# Fitting an antibody to the aromatic and acidic surfaces of uL23

This site posed two chemical problems at once. Exposed aromatic and aliphatic side chains offered surface to bury, while nearby acidic side chains and backbone groups needed polar partners to replace any water they lost. The target was large ribosomal subunit protein uL23 from Candidatus Aenigmatarchaeota archaeon, and the binder was an antibody Fv. All structures and binding outcomes here were predicted by a model, and none was measured in an assay.

Target sequence: MAEAVKREKSAAKKVTKAASDKKKSSLPPLTNPWTILQYPHLTEKSIGLVESKNTLVFVVDPRMNKKQVKWAVEHAFSVRVTNVNVLNDRKNRKRAFVTLAKENNALDIATRLGMI

Starting design: VH: EVQLQQSGPELVQPGASVKISCKTSGYTFTSYVMHWVKQSHGKSLEWIGGILPRYGKISYKQSFKDKATLTVDKSSSTAYMELNSLTSEDSAVYYCATRNFNYWGQGTLVTVSA VL: DILLTQSPAILSVSPGERVSFSCRASQSIFFFLHWFQQRINGSPRLLIEYIPVLASGIPSRFSGSGSGTDFTLTINSVESEDIADYYCQQRYEEPRTFGSGTKLEIK

Computed backbone of the complex, before any changes:
Amino acid sequence: MAEAVKREKSAAKKVTKAASDKKKSSLPPLTNPWTILQYPHLTEKSIGLVESKNTLVFVVDPRMNKKQVKWAVEHAFSVRVTNVNVLNDRKNRKRAFVTLAKENNALDIATRLGMI
Amino acid sequence: EVQLQQSGPELVQPGASVKISCKTSGYTFTSYVMHWVKQSHGKSLEWIGGILPRYGKISYKQSFKDKATLTVDKSSSTAYMELNSLTSEDSAVYYCATRNFNYWGQGTLVTVSA
Amino acid sequence: DILLTQSPAILSVSPGERVSFSCRASQSIFFFLHWFQQRINGSPRLLIEYIPVLASGIPSRFSGSGSGTDFTLTINSVESEDIADYYCQQRYEEPRTFGSGTKLEIK
Repeated sequence: MAEAVKREKSAAKKVTKAASDKKKSSLPPLTNPWTILQYPHLTEKSIGLVESKNTLVFVVDPRMNKKQVKWAVEHAFSVRVTNVNVLNDRKNRKRAFVTLAKENNALDIATRLGMI
Repeated sequence: EVQLQQSGPELVQPGASVKISCKTSGYTFTSYVMHWVKQSHGKSLEWIGGILPRYGKISYKQSFKDKATLTVDKSSSTAYMELNSLTSEDSAVYYCATRNFNYWGQGTLVTVSA
Repeated sequence: DILLTQSPAILSVSPGERVSFSCRASQSIFFFLHWFQQRINGSPRLLIEYIPVLASGIPSRFSGSGSGTDFTLTINSVESEDIADYYCQQRYEEPRTFGSGTKLEIK
């Protein structure tokens, strides 16, 4: 399963790179961060991470890597991200654990967005 | 099971104050924002504000900053909203809601008599 | 404040029909649009937690779609218990705002 997912990502990445090279003469606008961030992951455990670890948990597009998730969160919220960990769950959803720099308060963001 | 039980209806005179309670059970009260929502008869819903009980962090819609005061009692898992200087425009049903608006109280009717 | 415009004000349909509710935001709110049902004398009930995610216990005949400024709630086969007012809400920024509502009537 991991090898098949990795191979599909490599193929998708290769196609994306070829399309990007083709599209350089007619490139669309930058990707909207909210096409990468699908919705918040809201469980007692993940909500606890907001407070204990300054960490937001999102379900993200499975095709996206840690760098793209970091970019999306930084641009969506005007914050600095220090770490991204990802996990594929049993339902083939990719969860991203996004830790903010100490100058950015994950609790304020979670409260504003109705995550808590 | 999550429950939000609001205090009963209020009939009050103009200029008075009223304090509405929202007693909760079935979830971790301190971890989630308690929201308050106004609904005038036959009209849409209007967000008043929210309070995060663990820190007492409060947000108000600007138009309610001088009208409403949100407080909590953590020991009884109860949220309160006080409305002051009541006028007929404050006559409405008031709701508490929490857990990202997944759970709502039954509403409290406030009637300000002329 | 972000204005949410719901149309039409009243929908009147027969049981089993497909119905769609429209909500338009005054600025992009991306996917931060939520839907509520309110039956007569009842409290609001969350239908769409985050598009397209249904809130817990909501029947699969409900679905939410859209992004940016244009959003739709759909009931693919209306039932009599769906007689209610329907409201959209945005949570992209404070203050939270609601649409003016659409009343669903069953012929």

Numbering runs sequentially along each chain. Binder residues carry VH or VL, and unprefixed residues belong to the target.

At the start, VL Phe30, VL Phe31 and VL Phe32 gathered around Trp34, and VL Arg96 hydrogen-bonded to the backbone of Thr111 and Arg112. VH Tyr32 hydrogen-bonded to Glu44, while VH Arg54 and VH Lys57 formed salt bridges with Glu51 and Asp108, respectively. A script applied each set of edits to the best design so far, called the template.

## Design 1: VL Phe30Val

VL Phe30Val was predicted to be tolerated, without displacing the template. Valine lay against Trp34 as phenylalanine had, suggesting that a smaller hydrophobic group sufficed at this CDR-L1 position.

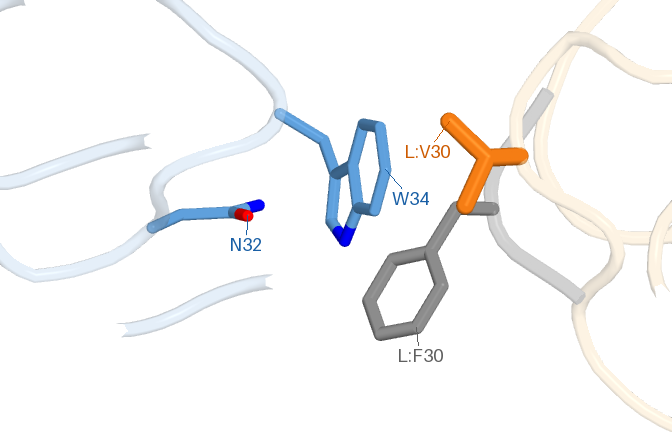
VL Phe30Val beside Asn32 and Trp34, with the old side chain gray, the new one orange and target residues blue. Here and below, any dashes link polar atoms that lie close in one sampled model; some don't hold up in repeat predictions, and the text doesn't count them.

## Design 2: VH Thr28Tyr + VH Tyr32Asn + VL Phe30Asn + VL Phe31Asn

This combination was a poorer predicted binder and was dropped. VH Thr28 had only grazed Glu44, but the replaced rings had covered Glu44, Ile47, Trp34, Gln38 and Tyr39. Small, polar asparagines probably covered these surfaces less well, although the model could not place the variant reliably.

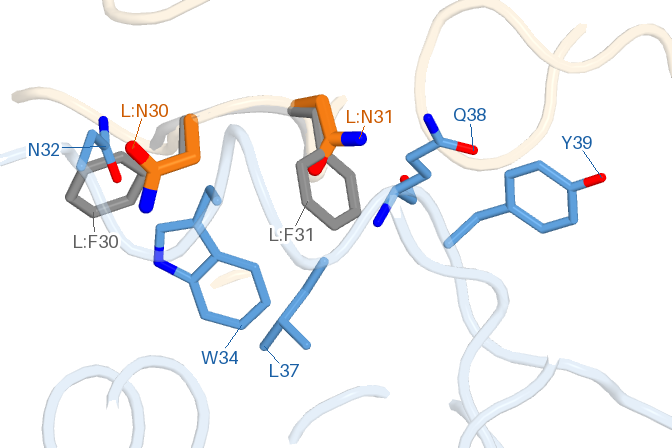
VL Phe30Asn + VL Phe31Asn near Trp34, Gln38 and Tyr39, overlaid on the template's pose.

## Design 3: VL Phe30Asp

VL Phe30Asp was expected to reduce affinity and was rejected. No dependable pose emerged. Since valine had been tolerated against Trp34, the likelier problem was charge rather than size: a carboxylate is costly to strip of water beside an indole ring.

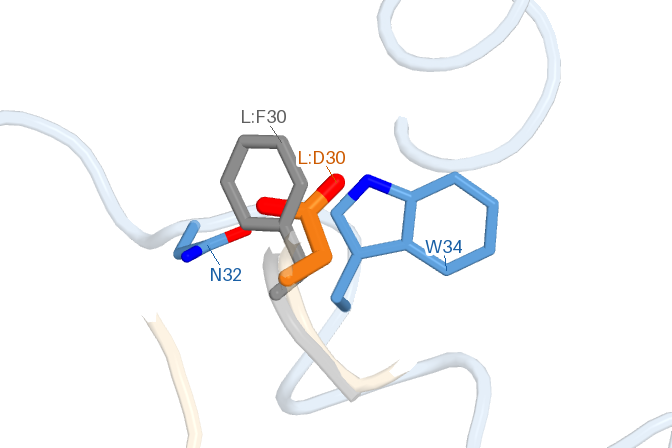
VL Phe30Asp near Asn32 and Trp34, overlaid on the template's pose.

## Design 4: VL Phe32Ile

VL Phe32Ile left predicted binding about level, so the template stood. Isoleucine preserved the packing against Trp34 and Leu113, implying that an aromatic ring was optional. New contacts elsewhere, including a backbone hydrogen bond between VL Tyr92 and Arg112, brought no net benefit.

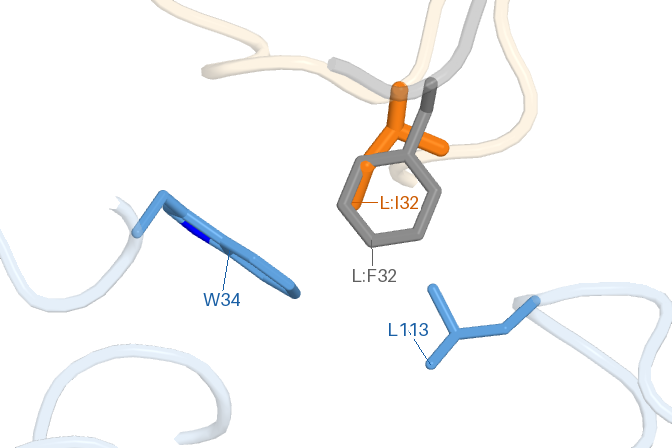
VL Phe32Ile beside Trp34 and Leu113.

## Design 5: VL Phe30His

VL Phe30His was predicted to be advantageous and entered the template. Histidine kept the packing against Trp34 and added a hydrogen bond to it. Elsewhere, VL Tyr92 settled against Trp34, while VH Tyr55 lost its hydrogen bond to Glu51. A flat, usually neutral ring with polar nitrogens plausibly offered a bond that phenylalanine and valine could not, without aspartate's charge.

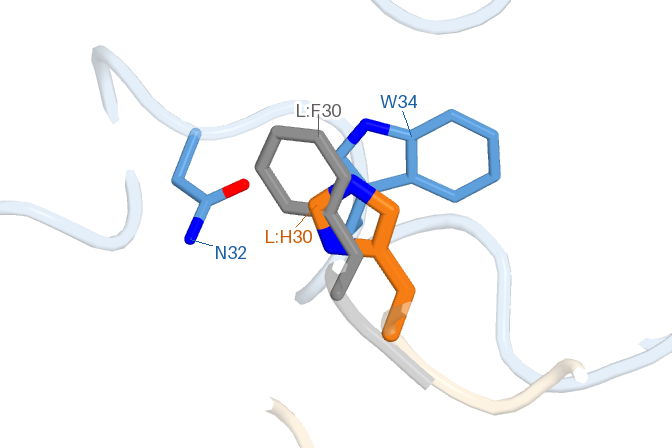
VL Phe30His beside Asn32 and Trp34.

## Design 6: VH His35Leu + VL Phe31Trp + VL Phe32Leu + VL Tyr50Asp

The calculation strongly disfavored this set, and it was discarded. VH His35 had been marginal, but VL Phe31 and VL Phe32 had flanked Trp34. VL Tyr50 had covered Tyr39, Pro40 and Leu42 while bonding to the Leu113 backbone. Aspartate may have suited that largely nonpolar patch badly, though no trustworthy pose was available to support this reading.

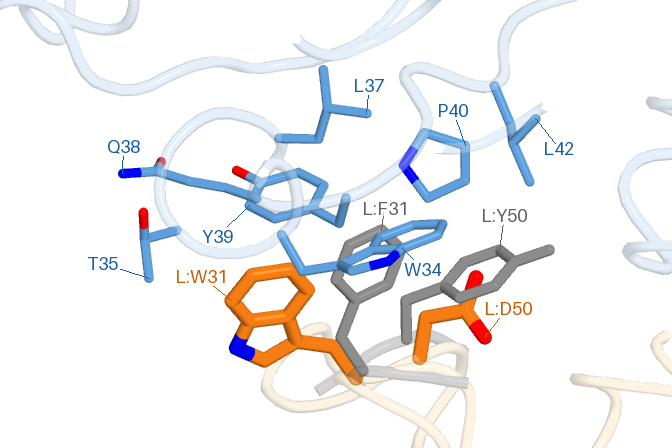
VL Phe31Trp + VL Tyr50Asp near Trp34, Tyr39, Pro40 and Leu42, overlaid on the template's pose.

## Design 7: VH Ser31Tyr + VH Leu52Phe + VH Asn100Leu + VL Ile51Arg

Together these edits were predicted to be neutral, and none was kept. In CDR-H3, VH Leu100 gave up asparagine's hydrogen bonds to the Met115 and Ile116 backbone but kept the packing and reached Leu42. VH Phe52 added contact with Ile116, while the other new side chains stayed peripheral. Extra burial may have offset polar losses, which included the salt bridge from VH Arg99 to Glu44.

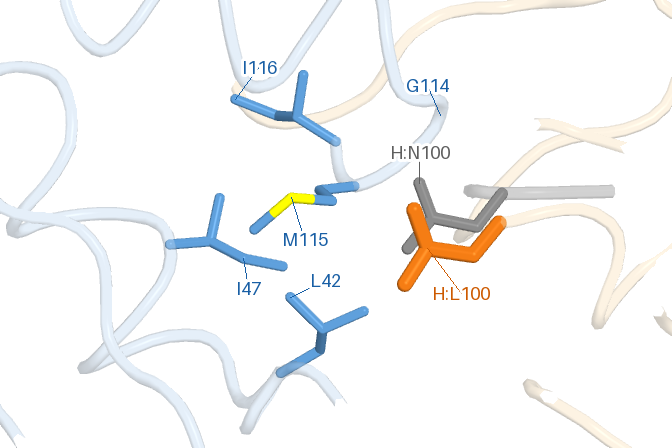
VH Asn100Leu among Leu42, Met115 and Ile116.

## Design 8: VH His35Gly + VH Arg99His + VL Tyr92Leu + VL Arg96Gln

This design was predicted to bind more weakly and was set aside. VH His99 rested against Ile116 in place of the Glu44 salt bridge, and VL Gln96 lost arginine's bonds to the Thr111 and Arg112 backbone. VL Leu92 left Trp34, and VH Gly35 made no lasting contact. Losing long, cationic hydrogen-bond donors was one plausible cause, though neither arginine was tested alone.

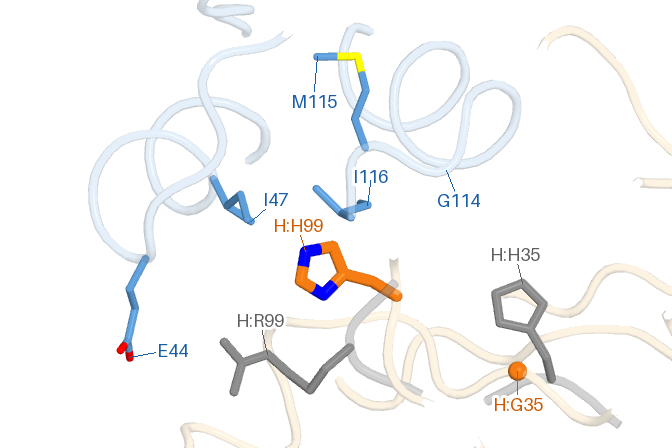
VH Arg99His + VH His35Gly near Glu44, Ile47 and Ile116.

## Design 9: VH Lys57Gln + VL Phe32Trp + VL Tyr92Phe + VL Arg96Phe

These edits were predicted to be damaging and were not retained. VH Gln57 reduced the Asp108 salt bridge to a hydrogen bond, and VL Phe96 lay against Arg112 and Gly114 without arginine's backbone bonds. VL Trp32 additionally reached Pro40, while VL Phe92 stayed on Trp34. More aromatic surface apparently did not repay the weakened polar pairing.

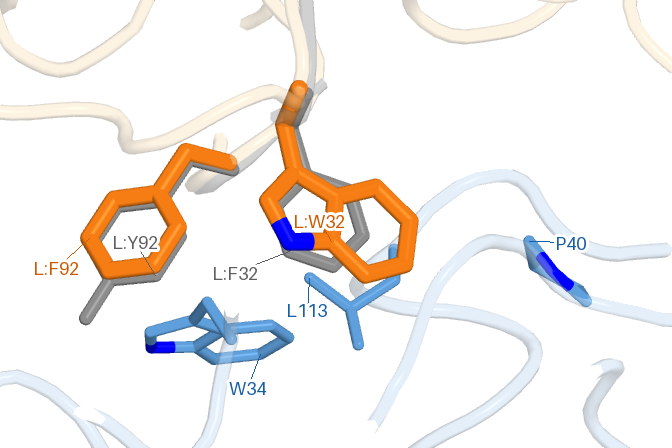
VL Phe32Trp + VL Tyr92Phe near Trp34, Pro40 and Leu113, with the template overlaid on the new pose.

## Design 10: VL Phe31Met

VL Phe31Met made little difference to expected affinity, and the template kept phenylalanine. The ring had spanned Trp34 and Leu37 through Pro40, whereas methionine only brushed Gln38. VL Tyr50 also lost its bond to the Leu113 backbone. The contacts did not explain why these losses cost so little.

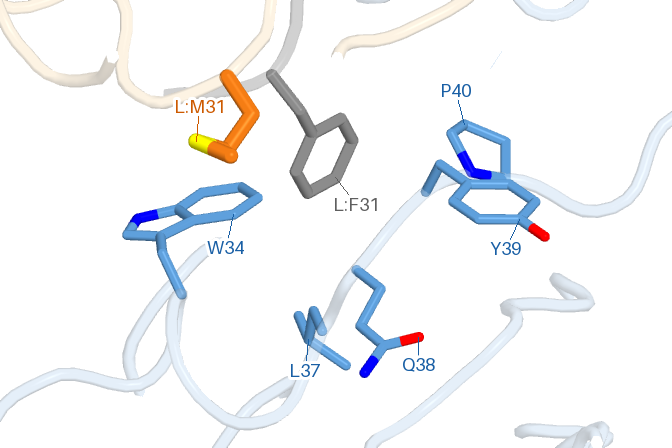
VL Phe31Met beside Trp34 and Leu37 through Pro40.

## Design 11: VH Arg54Lys

VH Arg54Lys was predicted to be tolerated but was not adopted. Lysine preserved the positive charge at this CDR-H2 position and the salt bridge to Glu51, consistent with a conservative exchange.

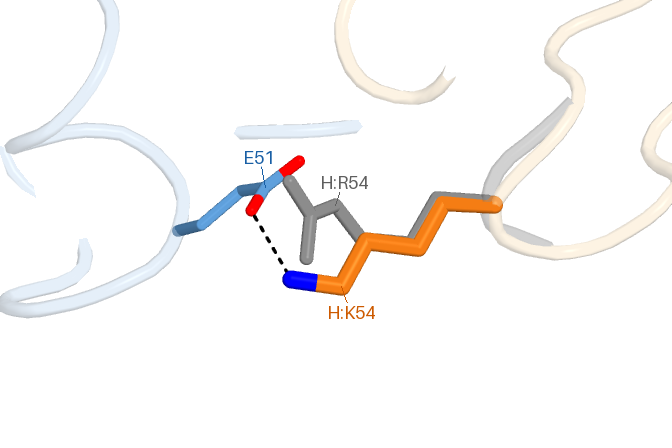
VH Arg54Lys beside Glu51, with the template overlaid on the new pose.

## Design 12: VH Tyr32Phe + VH Asn102Gly + VL His30Phe + VL Phe31Gln

A much poorer predicted binder resulted, leaving the template unchanged. The phenylalanines kept some packing but lost the hydrogen bonds from VH Tyr32 to Glu44 and from VL His30 to Trp34. VL Gln31 only skimmed Trp34 and Leu37, and VH position 102 had no stable contact before or after. Undoing the histidine edit probably contributed, although its share was unknown.

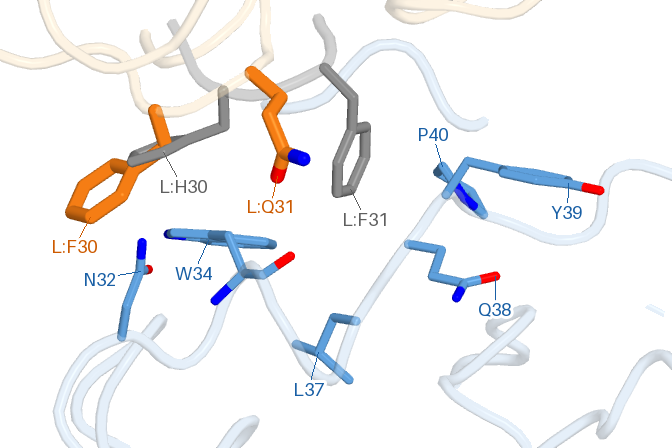
VL His30Phe + VL Phe31Gln near Asn32, Trp34 and Leu37 through Pro40.

## Design 13: VH Arg54Gly

With VH Arg54Gly, predicted binding was essentially unchanged, as was the template. Glycine abolished the Glu51 salt bridge, suggesting that this pair contributed little, as often happens when water competes for both charges.

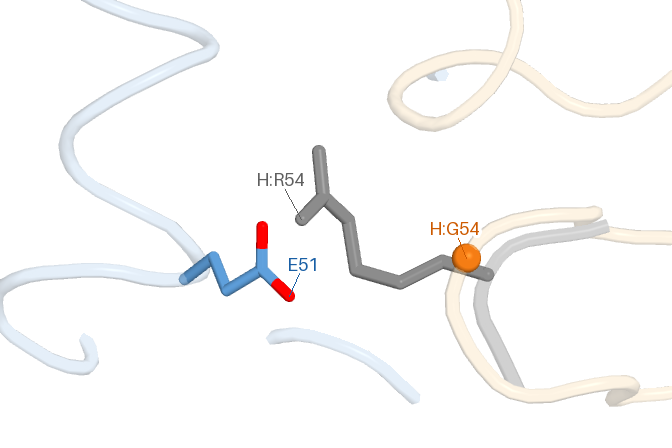
VH Arg54Gly beside Glu51.

## Design 14: VH Leu52Tyr + VH Arg99Asn + VL Tyr50Phe + VL Arg96Glu

This set was expected to reduce affinity sharply and was rejected. The original residues had engaged Leu107, Glu44, the Pro40 patch and the backbone from Thr111 to Leu113. The variant's placement was uncertain, but VL Arg96Glu was a reasonable suspect, because a carboxylate cannot donate hydrogen bonds to backbone carbonyls.

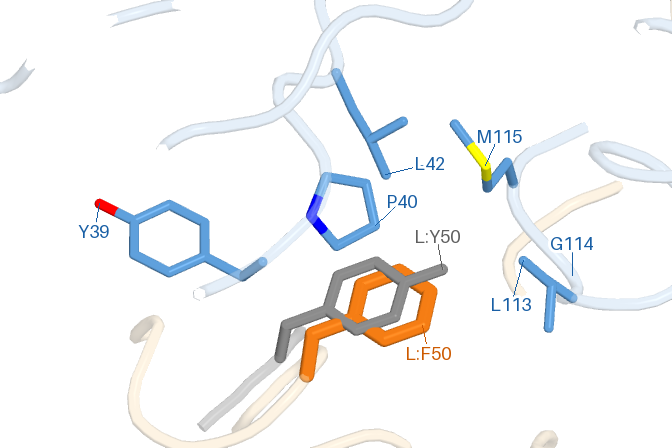
VL Tyr50Phe near Tyr39, Pro40, Leu42 and Leu113, overlaid on the template's pose.

## Design 15: VL Phe31Met + VL Val53Leu + VL Arg91Ser + VL Tyr92Phe

This design was predicted to bind more tightly and became the template. VL Met31 now lay along Trp34, Leu37, Gln38 and Tyr39, unlike in design 10. VL Leu53 and VL Phe92 maintained contact with Tyr39 and Trp34, respectively, and VL Ser91 remained marginal.

Across the interface, VH Val33 gained Thr111 and VH Tyr55 regained its Glu51 hydrogen bond, while VH Asn100 exchanged its backbone bonds for contact with Gly114. A better collective fit was plausible, but no single edit could be credited.

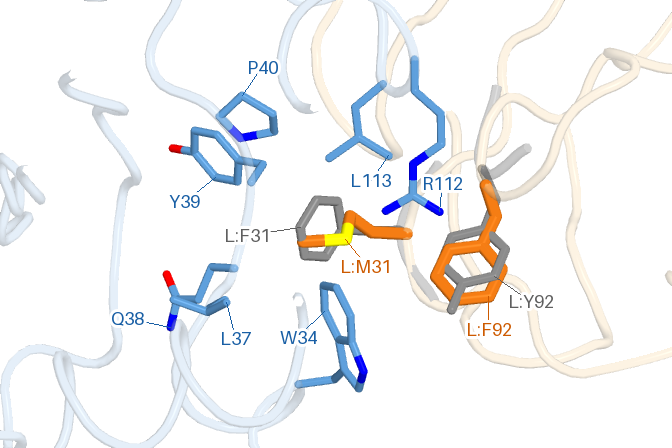
VL Phe31Met + VL Tyr92Phe near Trp34, Tyr39 and Leu113.

## Design 16: VH Tyr55Ile + VH Asn100Phe + VL Leu53Ala + VL Glu94Gly

The calculation disfavored these edits, so they were dropped. VH Ile55 lost the Glu51 hydrogen bond and most contact with Leu107, and VL Ala53 no longer reached Tyr39. VH Phe100 met Leu42 and Ile47 instead of Gly114, while VL position 94 stayed peripheral. The shortened side chains may have surrendered more than the new ring recovered.

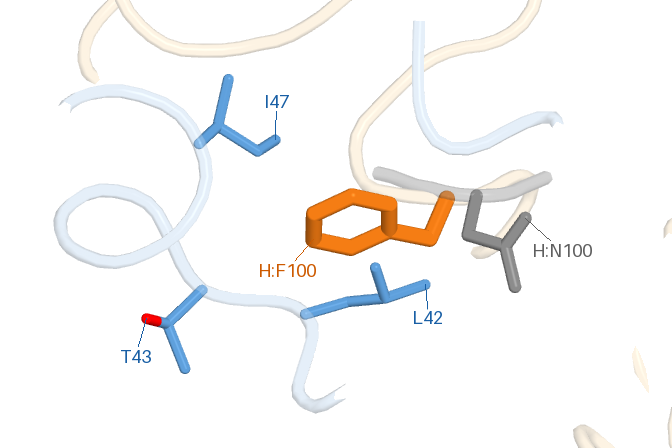
VH Asn100Phe near Leu42, Thr43 and Ile47, with the template overlaid on the new pose.

## Design 17: VL Met31Tyr

VL Met31Tyr was predicted to be damaging, and methionine stayed. Tyrosine retained Gln38 but lost Trp34, Leu37 and Tyr39, and the bond from VH Tyr55 to Glu51 disappeared. Phenylalanine had fitted here earlier, so the difficulty may have been the hydroxyl or the altered neighbors rather than the ring itself.

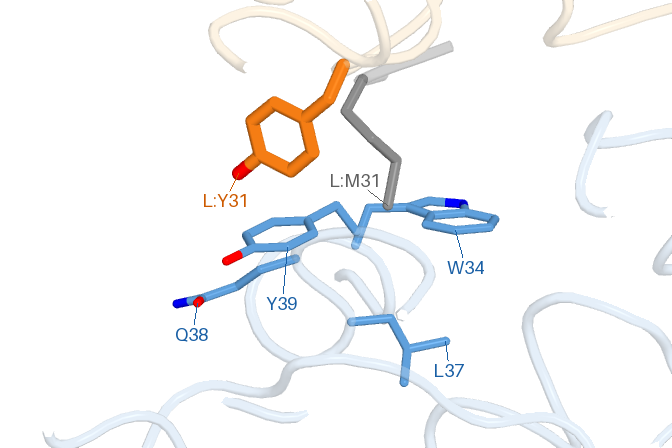
VL Met31Tyr beside Trp34, Leu37, Gln38 and Tyr39.

## Design 18: VH Tyr55Trp + VH Lys57Thr + VH Asn100Asp + VL His30Arg

Predicted binding was far weaker with this set, which was discarded. The replaced residues had bonded to Glu51, Asp108 and Trp34 and touched Leu107 and Gly114. Making VH more negative near an acidic surface may have hurt, but the model gave no reliable arrangement to inspect.

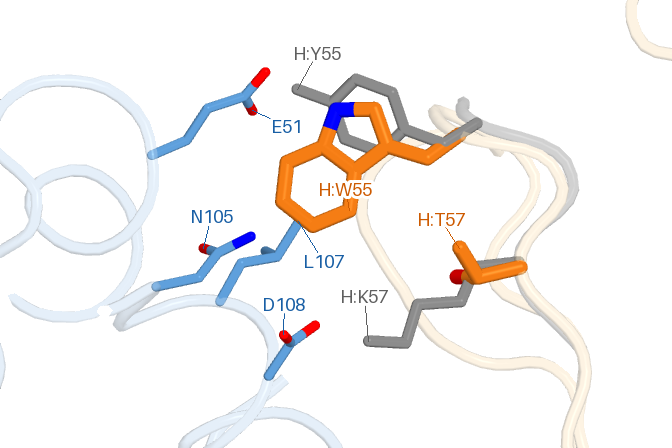
VH Tyr55Trp + VH Lys57Thr near Glu51, Leu107 and Asp108, overlaid on the template's pose.

## The final design

Design 15 was the best overall and a far better predicted binder than the start, although its modelled interface was only moderately confident. It carried VL Phe30His + VL Phe31Met + VL Val53Leu + VL Arg91Ser + VL Tyr92Phe.

Final sequence: VH: EVQLQQSGPELVQPGASVKISCKTSGYTFTSYVMHWVKQSHGKSLEWIGGILPRYGKISYKQSFKDKATLTVDKSSSTAYMELNSLTSEDSAVYYCATRNFNYWGQGTLVTVSA VL: DILLTQSPAILSVSPGERVSFSCRASQSIHMFLHWFQQRINGSPRLLIEYIPLLASGIPSRFSGSGSGTDFTLTINSVESEDIADYYCQQSFEEPRTFGSGTKLEIK

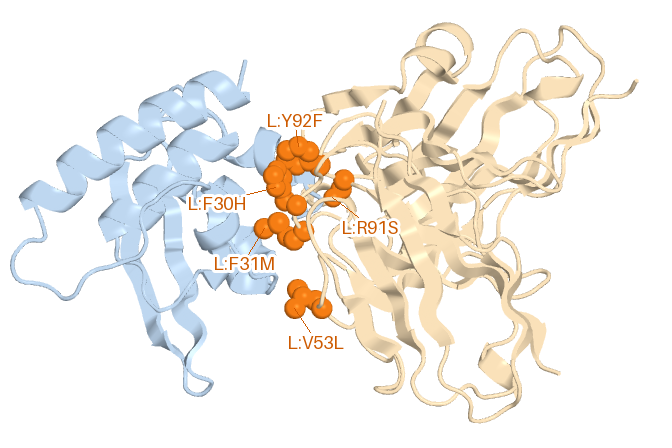
The final complex, with the target pale blue, the binder pale orange and side chains that differ from the start as orange spheres.

## What this target wants from a binder

Around Trp34, the predictions favored nonpolar packing joined to a hydrogen bond. Histidine at VL 30 supplied both and was the only edit favored on its own. Methionine or phenylalanine suited VL 31, phenylalanine or isoleucine suited VL 32, and an aromatic ring at VL 92 completed the cluster. Nearby, VL Tyr50 covered Pro40 and Leu42, and valine or leucine at VL 53 covered Tyr39.

On the polar surfaces, the predictions favored retaining donors: VH Tyr32 and VH Arg99 for Glu44, VH Tyr55 for Glu51, VH Lys57 for Asp108, and VL Tyr50 and VL Arg96 for the backbone near the target's C-terminus. That evidence came from combined edits and was therefore less certain. The salt bridge from VH Arg54 appeared dispensable.

The calculations argued against aspartate at VL 30, tyrosine at VL 31 in the final setting, and combinations that stripped away donors or put small polar side chains where rings had covered the target.